Researcher: The target is a bacterial NAD(P)H-dependent FAD/FMN reductase.

Target sequence: MILVFSCSLNPGSRSVVLARALRDELAARDSNVELIDLRETPLPLCDGANSYGDATVVELNERVSAADAIVVAAPVYNFDVNAAAKNLVELTGRSWTGKVVGMLLAAGGEGSYMSAMGLANSLMLDFRCIVVPRFVYTTEDKIDGDVITEPVVRERIVQLADDVSRLSTALKRAE

Starting minibinder: GLQKQYNALQAKAIRAQMRFFAVEAQGPSEEVEAELDELEAQIDQAVYEIAAFLKEYGDQVDKNELDDFLNQ

The two are predicted to dock like this:
């Protein structure tokens, strides 16, 4: 199972288009894939206490723990992923241990390219994730409605799907 | 022991990934892109070494141990 999280809470999200495109590429490879939209699956803000017992959080912990790989699609806010993406990791923390992780980021401009480093750093150092190094990054002007208009971005999504599938399969077969 | 070897393989993979992002932060150039390609291959190799180790010894290590592997 590969889980794709769409982490934007904005109804006009551009990053959800990236999440759907990656899900479709994984499904075309006969991967068992599910997309979880955090706008449709609301989570409590992590309080380090009672929030861990929330029924949805408990269910997500089980699903993340069972997954072979995780993909995070998020908007870039303030040189980082959005607060909902960070909150997801806080609530489900140790369930990410050893996961292959892919990232797709949508930003207002080109200057935020290294915004992936914050989440990648946390996942690598706290949970020993294998963060796929060639993440997808695009500006929102490359997304028109449900269409990714830039061919290079579409090609990078295909590459990310290949890398996530290849690395997660290698680690899964070792178990 | 086997746990120390596993932790060292994990640390190798993490260091290669961190180096990749540090090189990428230098900005685009032909030399940076060549180094990124080389680092990507090193990351792949490190993952395959972890996979091979787990295939042989996976039931003899704690895969959930999150001790500071950078002190290996």
């Amino acid at each position: 199972m590969i889980l794709v999280f769409s982490c934007s809470l904005n109804p006009g999200s551009r990053s959800v288009v990236l999440a759907r495109a990656l899900r479709d590429e994984l499904a075309a490879r006969d991967s068992n894939v599910e997309l979880i939209d955090l706008r449709e699956t609301p989570l409590p803000l992590c309080d380090g206490a009672n929030s861990y017992g929330d029924a949805t959080v408990v269910e997500l912990n089980e699903r993340v723990s069972a997954a072979d790989a995780i993909v995070v699609a998020a908007p870039v806010y303030n040189f980082d992923v959005n607060a909902a993406a960070k909150n997801l990791v806080e609530l489900t923390g140790r369930s990410w241990t050893g996961k292959v992780v892919g990232m797709l980021l949508a930003a207002g401009g080109e200057g935020s390219y290294m915004s992936a480093m914050g989440l990648a750093n946390s996942l690598m150092l706290d949970f020993r994730c294998i963060v796929v190094p060639r993440f997808v990054y695009t500006t929102e002007d490359k997304i028109d409605g449900d269409v990714i208009t830039e061919p290079v971005v579409r090609e990078r999504i295909v590459q990310l799907a290949d890398d996530v599938s290849r690395l997660s399969t290698a680690l899964k077969r070792a178990e | 022991g086997l746990q120390k070897q596993y932790n060292a393989l994990q640390a190798k993979a993490i260091r290669a990934q961190m180096r990749f992002f540090a090189v990428e932060a230098q900005g685009p150039s032909e030399e940076v892109e060549a180094e990124l390609d080389e680092l990507e291959a090193q990351i792949d190799q490190a993952v395959y070494e972890i996979a091979a180790f787990l295939k042989e010894y996976g039931d003899q290590v704690d895969k959930n141990e999150l001790d500071d592997f950078l002190n290996q």

Modeller: All structures and outcomes here are computed, so designs are judged by predicted interface scores and not by measured affinities.

Researcher: What does F20Y do in the binder's first helix?

Modeller: Predicted affinity falls sharply. The binder's Phe20 rests against target Pro133 and Arg134, whereas Tyr20 only grazes target Arg156, and the whole binder sits differently. The contacts don't explain why one hydroxyl has that effect. The starting design remains the parent sequence.

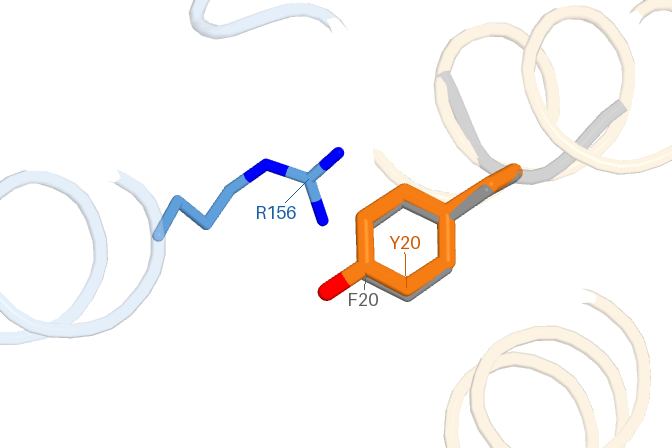
F20Y near target Arg156, with the old binder overlaid on the new pose; close-ups show old side chains in gray, new ones in orange and target residues in blue. The close-ups each come from a single predicted structure, whose polar contacts are dashed; the discussion ignores those that don't recur across predictions.

Researcher: How about V47I+L66Y?

Modeller: It is inferior by the score and is dropped. In the second helix, Ile47 covers the same target residues as valine: Ile130, Leu167 and Leu171. In the binder's loop, Leu66 packs against target Arg128, but Tyr66 merely brushes it and target Arg94 and Asp126. That looser fit may be the cost, though the changes aren't separated.

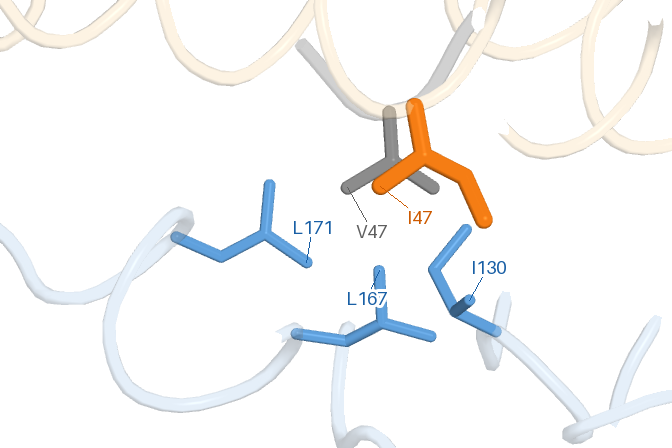
V47I with target Ile130, Leu167 and Leu171.

Researcher: And N7H+F20D?

Modeller: This is predicted to impair binding severely, so the parent sequence stays. No reliable pose emerges. The binder's Asn7 has no stable contact to lose, which casts suspicion on Asp20, a small, charged replacement for the ring lying on target Pro133.

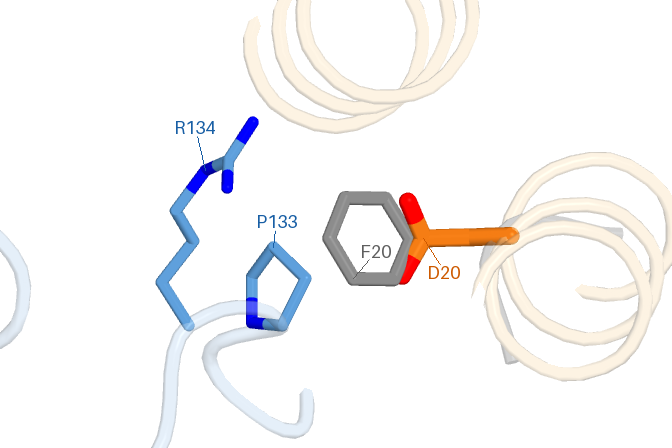
F20D placed on the parent's pose, with target Pro133 and Arg134.

Researcher: What happens with E65F, in the loop?

Modeller: The modelled interaction gets weaker, and the change is discarded. The binder's Glu65 makes a backbone hydrogen bond to target Arg128, while Phe65 lies against target Met124 in a different pose. The new hydrophobic contact apparently doesn't repay the rearrangement.

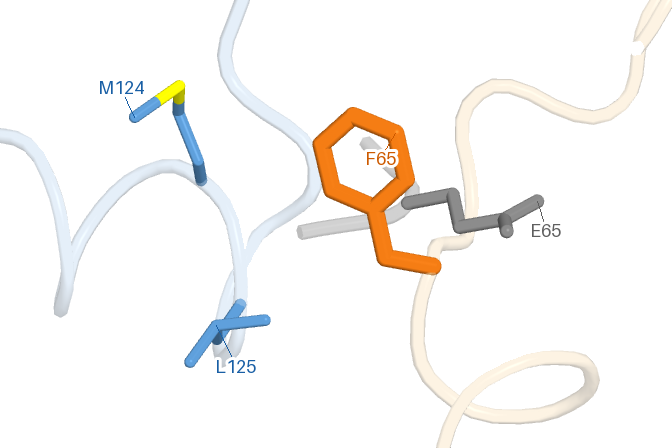
E65F with target Met124 and Leu125, the old binder overlaid on the new pose.

Researcher: What about M18L+E40A, one change in each helix?

Modeller: Predicted affinity rises, and this becomes the parent sequence. Leu18 keeps methionine's contact with target Met124, and the binder's Leu70 gains one with target Leu125. Ala40 gives up glutamate's packing and salt bridge with target Arg134 and only skims target Pro133, but it also removes a negative charge close to target Asp163. Relief of that repulsion may help, although either change could be responsible.

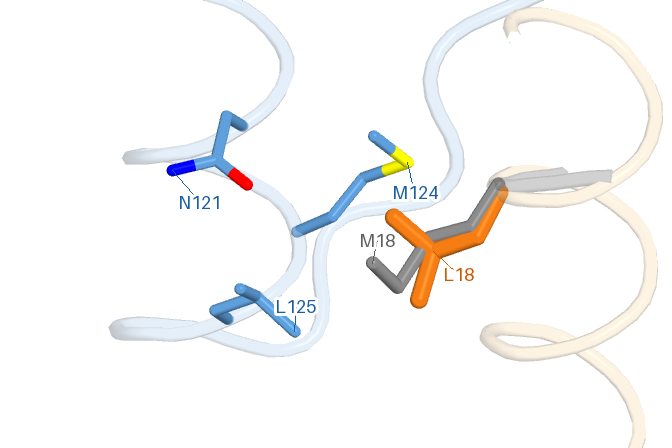
M18L with target Asn121, Met124 and Leu125.

Researcher: How does F20Y+E24D fare?

Modeller: It is about level by the score, and neither change is kept. Asp24, like glutamate, hydrogen bonds to target Tyr113 and packs against it and Met114. Tyr20 loses the packing with target Arg134 but stays on Pro133. The earlier penalty for tyrosine therefore seems to depend on the surrounding sequence.

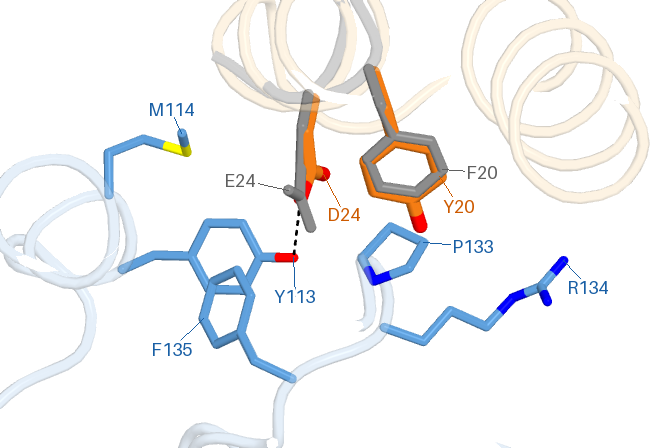
E24D and F20Y with target Tyr113, Met114, Pro133, Arg134 and Phe135.

Researcher: What comes of Y6L+F21L+K63Q+E65D?

Modeller: The modelled interaction gets much weaker, so all are dropped. The binder's Phe21 sits among target Met114, Met117, Ala120, Met124, Val131 and Phe135, a hydrophobic patch that the smaller leucine hardly reaches. That is the likeliest cause, though not isolated. Leu6 loses a faint contact with target Arg128, and Gln63 loses a backbone hydrogen bond to it, while Asp65 retains its own.

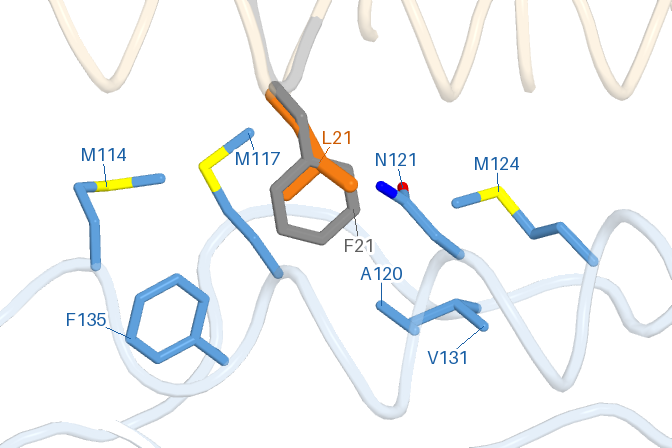
F21L with target Met114, Met117, Ala120, Met124 and Phe135 among the residues shown.

Researcher: And L36K+K55E+N64D+D67E?

Modeller: This design is inferior by the score and isn't kept. The pose shifts, with Glu55 leaving target Ala174 for Ala170 and a salt bridge to target Arg173. Lys36 replaces a leucine that skims target Arg134 and ends up near target Arg156, where like charges may repel. Asp64 loses its light contacts, and Glu67 just grazes target Arg128.

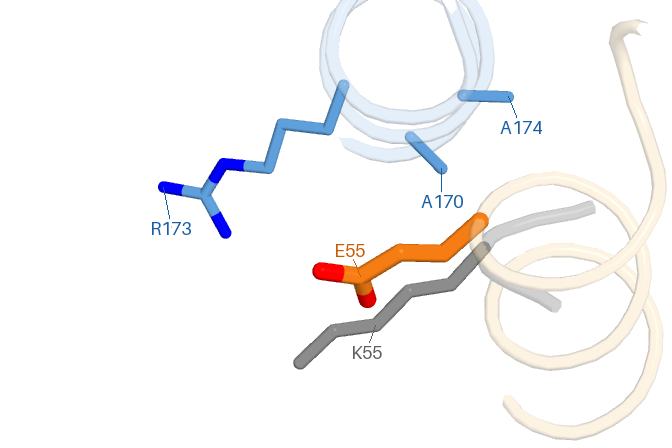
K55E with target Ala170, Arg173 and Ala174, the old binder overlaid on the new pose.

Researcher: What does I14V+F20Y+E24L+L54I give?

Modeller: It is predicted to improve binding and becomes the parent sequence. Leu24 gives up glutamate's hydrogen bond to target Tyr113 but packs against target Tyr113, Met114 and now Phe135, plausibly a better match for this nonpolar surface. Tyr20 lies on target Pro133 and hydrogen bonds to its backbone. Ile54 settles against target Ala174 and Glu175, where leucine scarcely touches, while Val14 holds target Met124 and Arg128 more loosely than isoleucine. The credit belongs to the set.

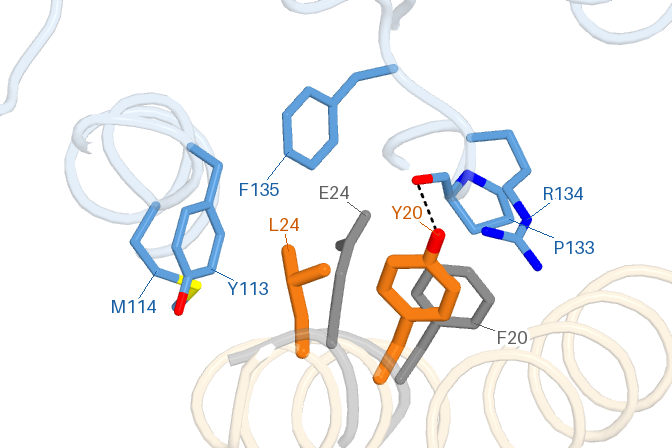
E24L and F20Y with target Tyr113, Met114, Pro133, Arg134 and Phe135.

Researcher: What about Q17L, in the first helix?

Modeller: Predicted affinity falls, so glutamine stays. Both side chains pack against target Met124 and Ile130, and leucine adds Pro133. But the binder's Gln17 also hydrogen bonds to the backbone of target Cys129 and Val131. Leucine cannot, probably leaving those polar strand groups covered without a partner.

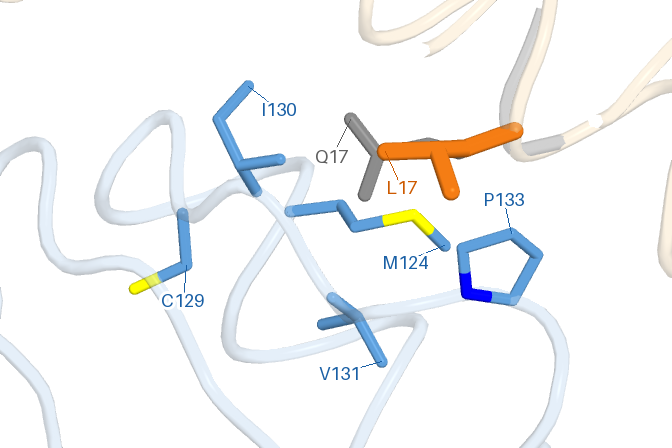
Q17L with target Met124, Cys129, Ile130, Val131 and Pro133.

Researcher: How does K63L do?

Modeller: Predicted affinity is essentially unchanged, and the parent sequence stands. The binder's Lys63 lightly touches target Thr97 and Arg128. Leu63 instead packs against target Arg173, which also gains a salt bridge with the binder's Asp59. Meanwhile the binder's Ile54 and Lys55 come off target Ala174, so gains and losses may cancel.

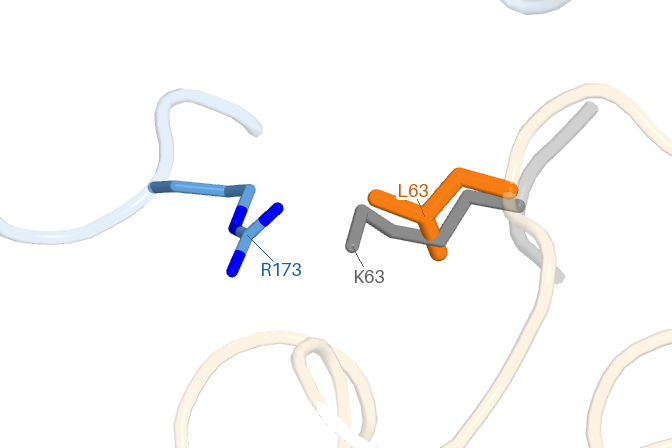
K63L with target Arg173.

Researcher: And L36Y+N71Y?

Modeller: The modelled interaction gets weaker, and both are dropped. Tyr36 only brushes target Arg134, as leucine does, and position 71 makes no lasting contact either way. The losses lie elsewhere: the binder's Glu33 loses its salt bridge to target Arg134, Ala40 leaves target Pro133, and Leu66 leaves target Phe127. The added bulk may disturb the fit indirectly.

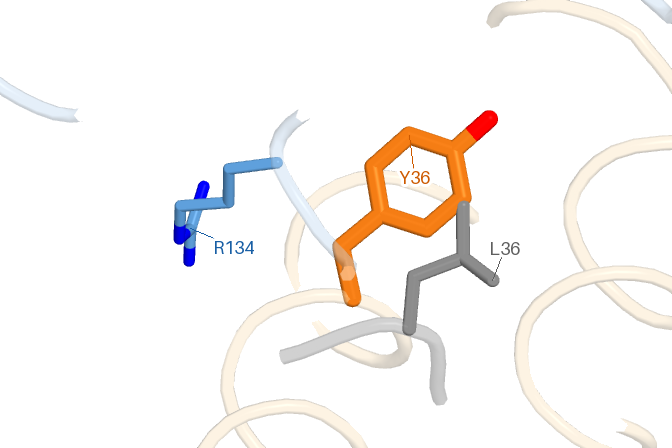
L36Y with target Arg134.

Researcher: What is the result of F21Y+E33Q?

Modeller: It is far inferior by the score and is set aside. In a changed pose, Tyr21 abandons the target's methionine-rich patch for Tyr113, Phe135, Tyr137 and Arg156, hydrogen bonding to the backbone of target Phe135 and Tyr137. A hydroxyl may be unwelcome in the original site. Neutral Gln33 also loses the salt bridge to target Arg134, so both changes could contribute.

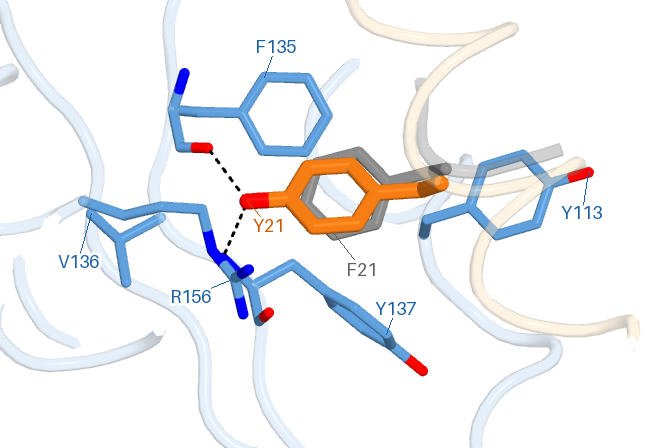
F21Y with target Tyr113, Phe135, Tyr137 and Arg156, the old binder overlaid on the new pose.

Researcher: What happens with Y20G?

Modeller: Predicted affinity falls steeply, so tyrosine is retained. Glycine loses the hydrogen bond and nearly all the packing with target Pro133. The binder's Phe21 and Leu24 pick up contacts with that proline, evidently without compensating. This single change suggests that the ring matters, though glycine may also destabilize the helix.

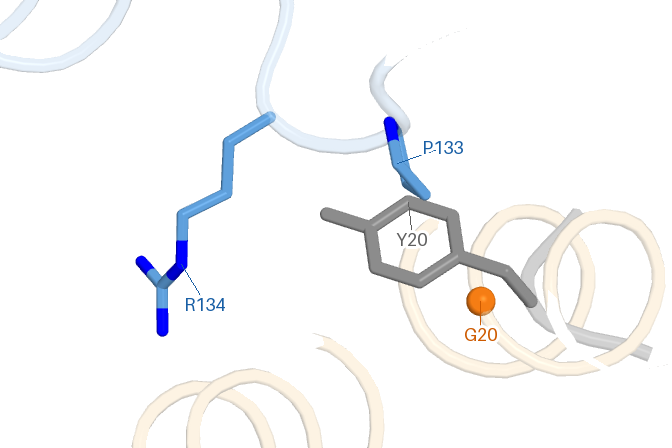
Y20G with target Pro133 and Arg134.

Researcher: How about E33D+K55E?

Modeller: The modelled interaction is about as strong as before, and the pair isn't adopted. Asp33 preserves the salt bridge to target Arg134 and adds a backbone hydrogen bond. Glu55 stays against target Ala174, also adding a backbone hydrogen bond, while the binder's Leu18 leaves target Met124. Either acid seems to serve at 33, and the charge at 55 appears unimportant here.

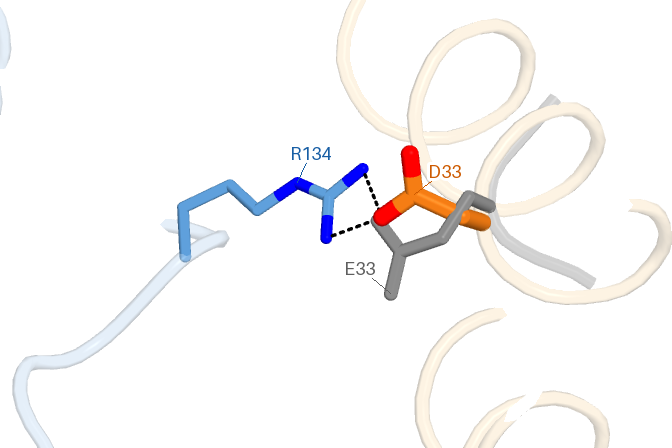
E33D with target Arg134.

Researcher: And N64D by itself?

Modeller: It is predicted to make little difference, so asparagine stays. Both side chains only skim target Arg94, Thr97 and Arg128. Despite the nearby arginines, the binder's new negative charge forms no salt bridge.

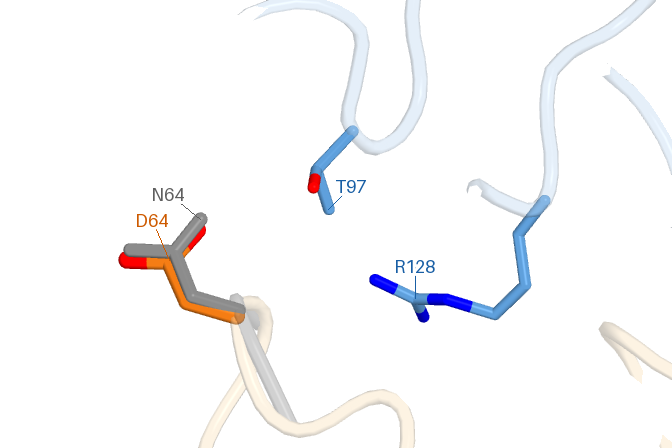
N64D with target Thr97 and Arg128.

Researcher: What does D44E do in the second helix?

Modeller: It is superior by the score and becomes the parent sequence. Glu44 keeps the salt bridge to target Arg166 and also packs against target Leu167, so the extra methylene probably lets one side chain do both jobs. Elsewhere, the binder's Tyr48 loses its hydrogen bond to target Arg166, Phe69 gains packing with target Leu125, and Asp67 replaces Glu65 in a backbone hydrogen bond to target Arg128.

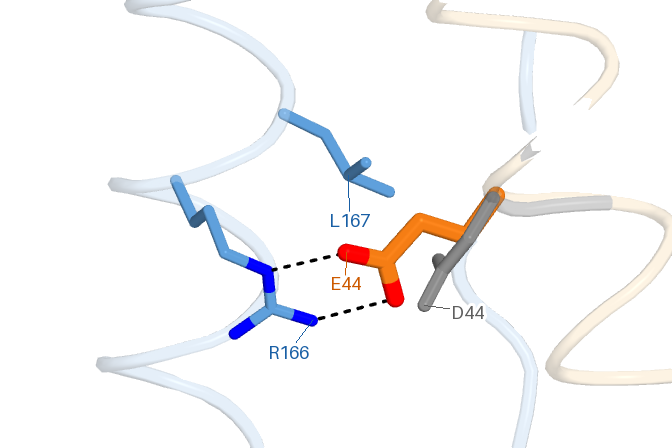
D44E with target Arg166 and Leu167.

Researcher: What about L24E+L36F+V47I+K63S?

Modeller: This is predicted to impair binding greatly, and the parent sequence stays. Glu24 hydrogen bonds to target Tyr113 but loses leucine's packing with target Phe135. Phe36 and Ile47 keep their predecessors' target partners, and Ser63 gains a backbone hydrogen bond to target Arg128. The binder's Phe21 loses target Ala116, and Ile50 loses target Leu171. Poorer hydrophobic packing may contribute, but the contacts don't fully explain so large a drop.

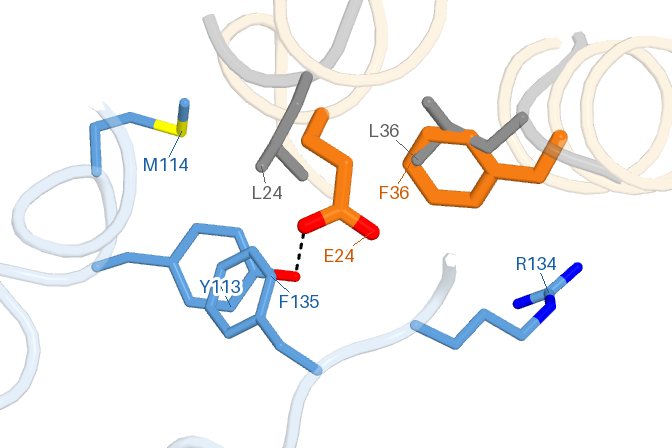
L24E and L36F with target Tyr113, Met114, Arg134 and Phe135.

Researcher: Which design is best overall?

Modeller: The one carrying I14V+M18L+F20Y+E24L+E40A+D44E+L54I. It is far superior to the start by the score, and its interface is predicted with confidence.

Final sequence: GLQKQYNALQAKAVRAQLRYFAVLAQGPSEEVEAELDELAAQIEQAVYEIAAFIKEYGDQVDKNELDDFLNQ

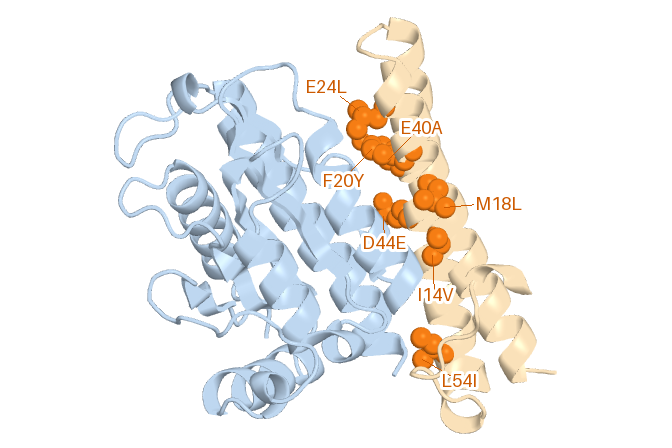
The final complex, with the target in pale blue, the binder in pale orange and side chains that differ from the start as orange spheres.

Researcher: So what does this target want from a binder?

Modeller: The predictions favor a hydrophobic core with well-placed polar partners. On the binder's first helix, that means phenylalanine at 21 against target Met117, Ala120, Met124 and Phe135, an aromatic ring at 20 over target Pro133, and glutamine at 17 to satisfy the target's strand backbone. Leucine at 24 extends that packing, though its support comes from combined changes.

On the second helix, they favor an acid at 33 and the untested Asp37 for target Arg134, and glutamate at 44 for target Arg166 and Leu167. The best design also has alanine at 40, and nonpolar Val47 and Ile54 along the target helix bearing Leu171 and Ala174.

The predictions argue against removing the ring at 20 or the hydrogen bonds at 17, and against phenylalanine at 65. Designs that replace Phe21, put lysine or an aromatic at 36, or use isoleucine at 47 also lose predicted affinity, although always alongside other changes.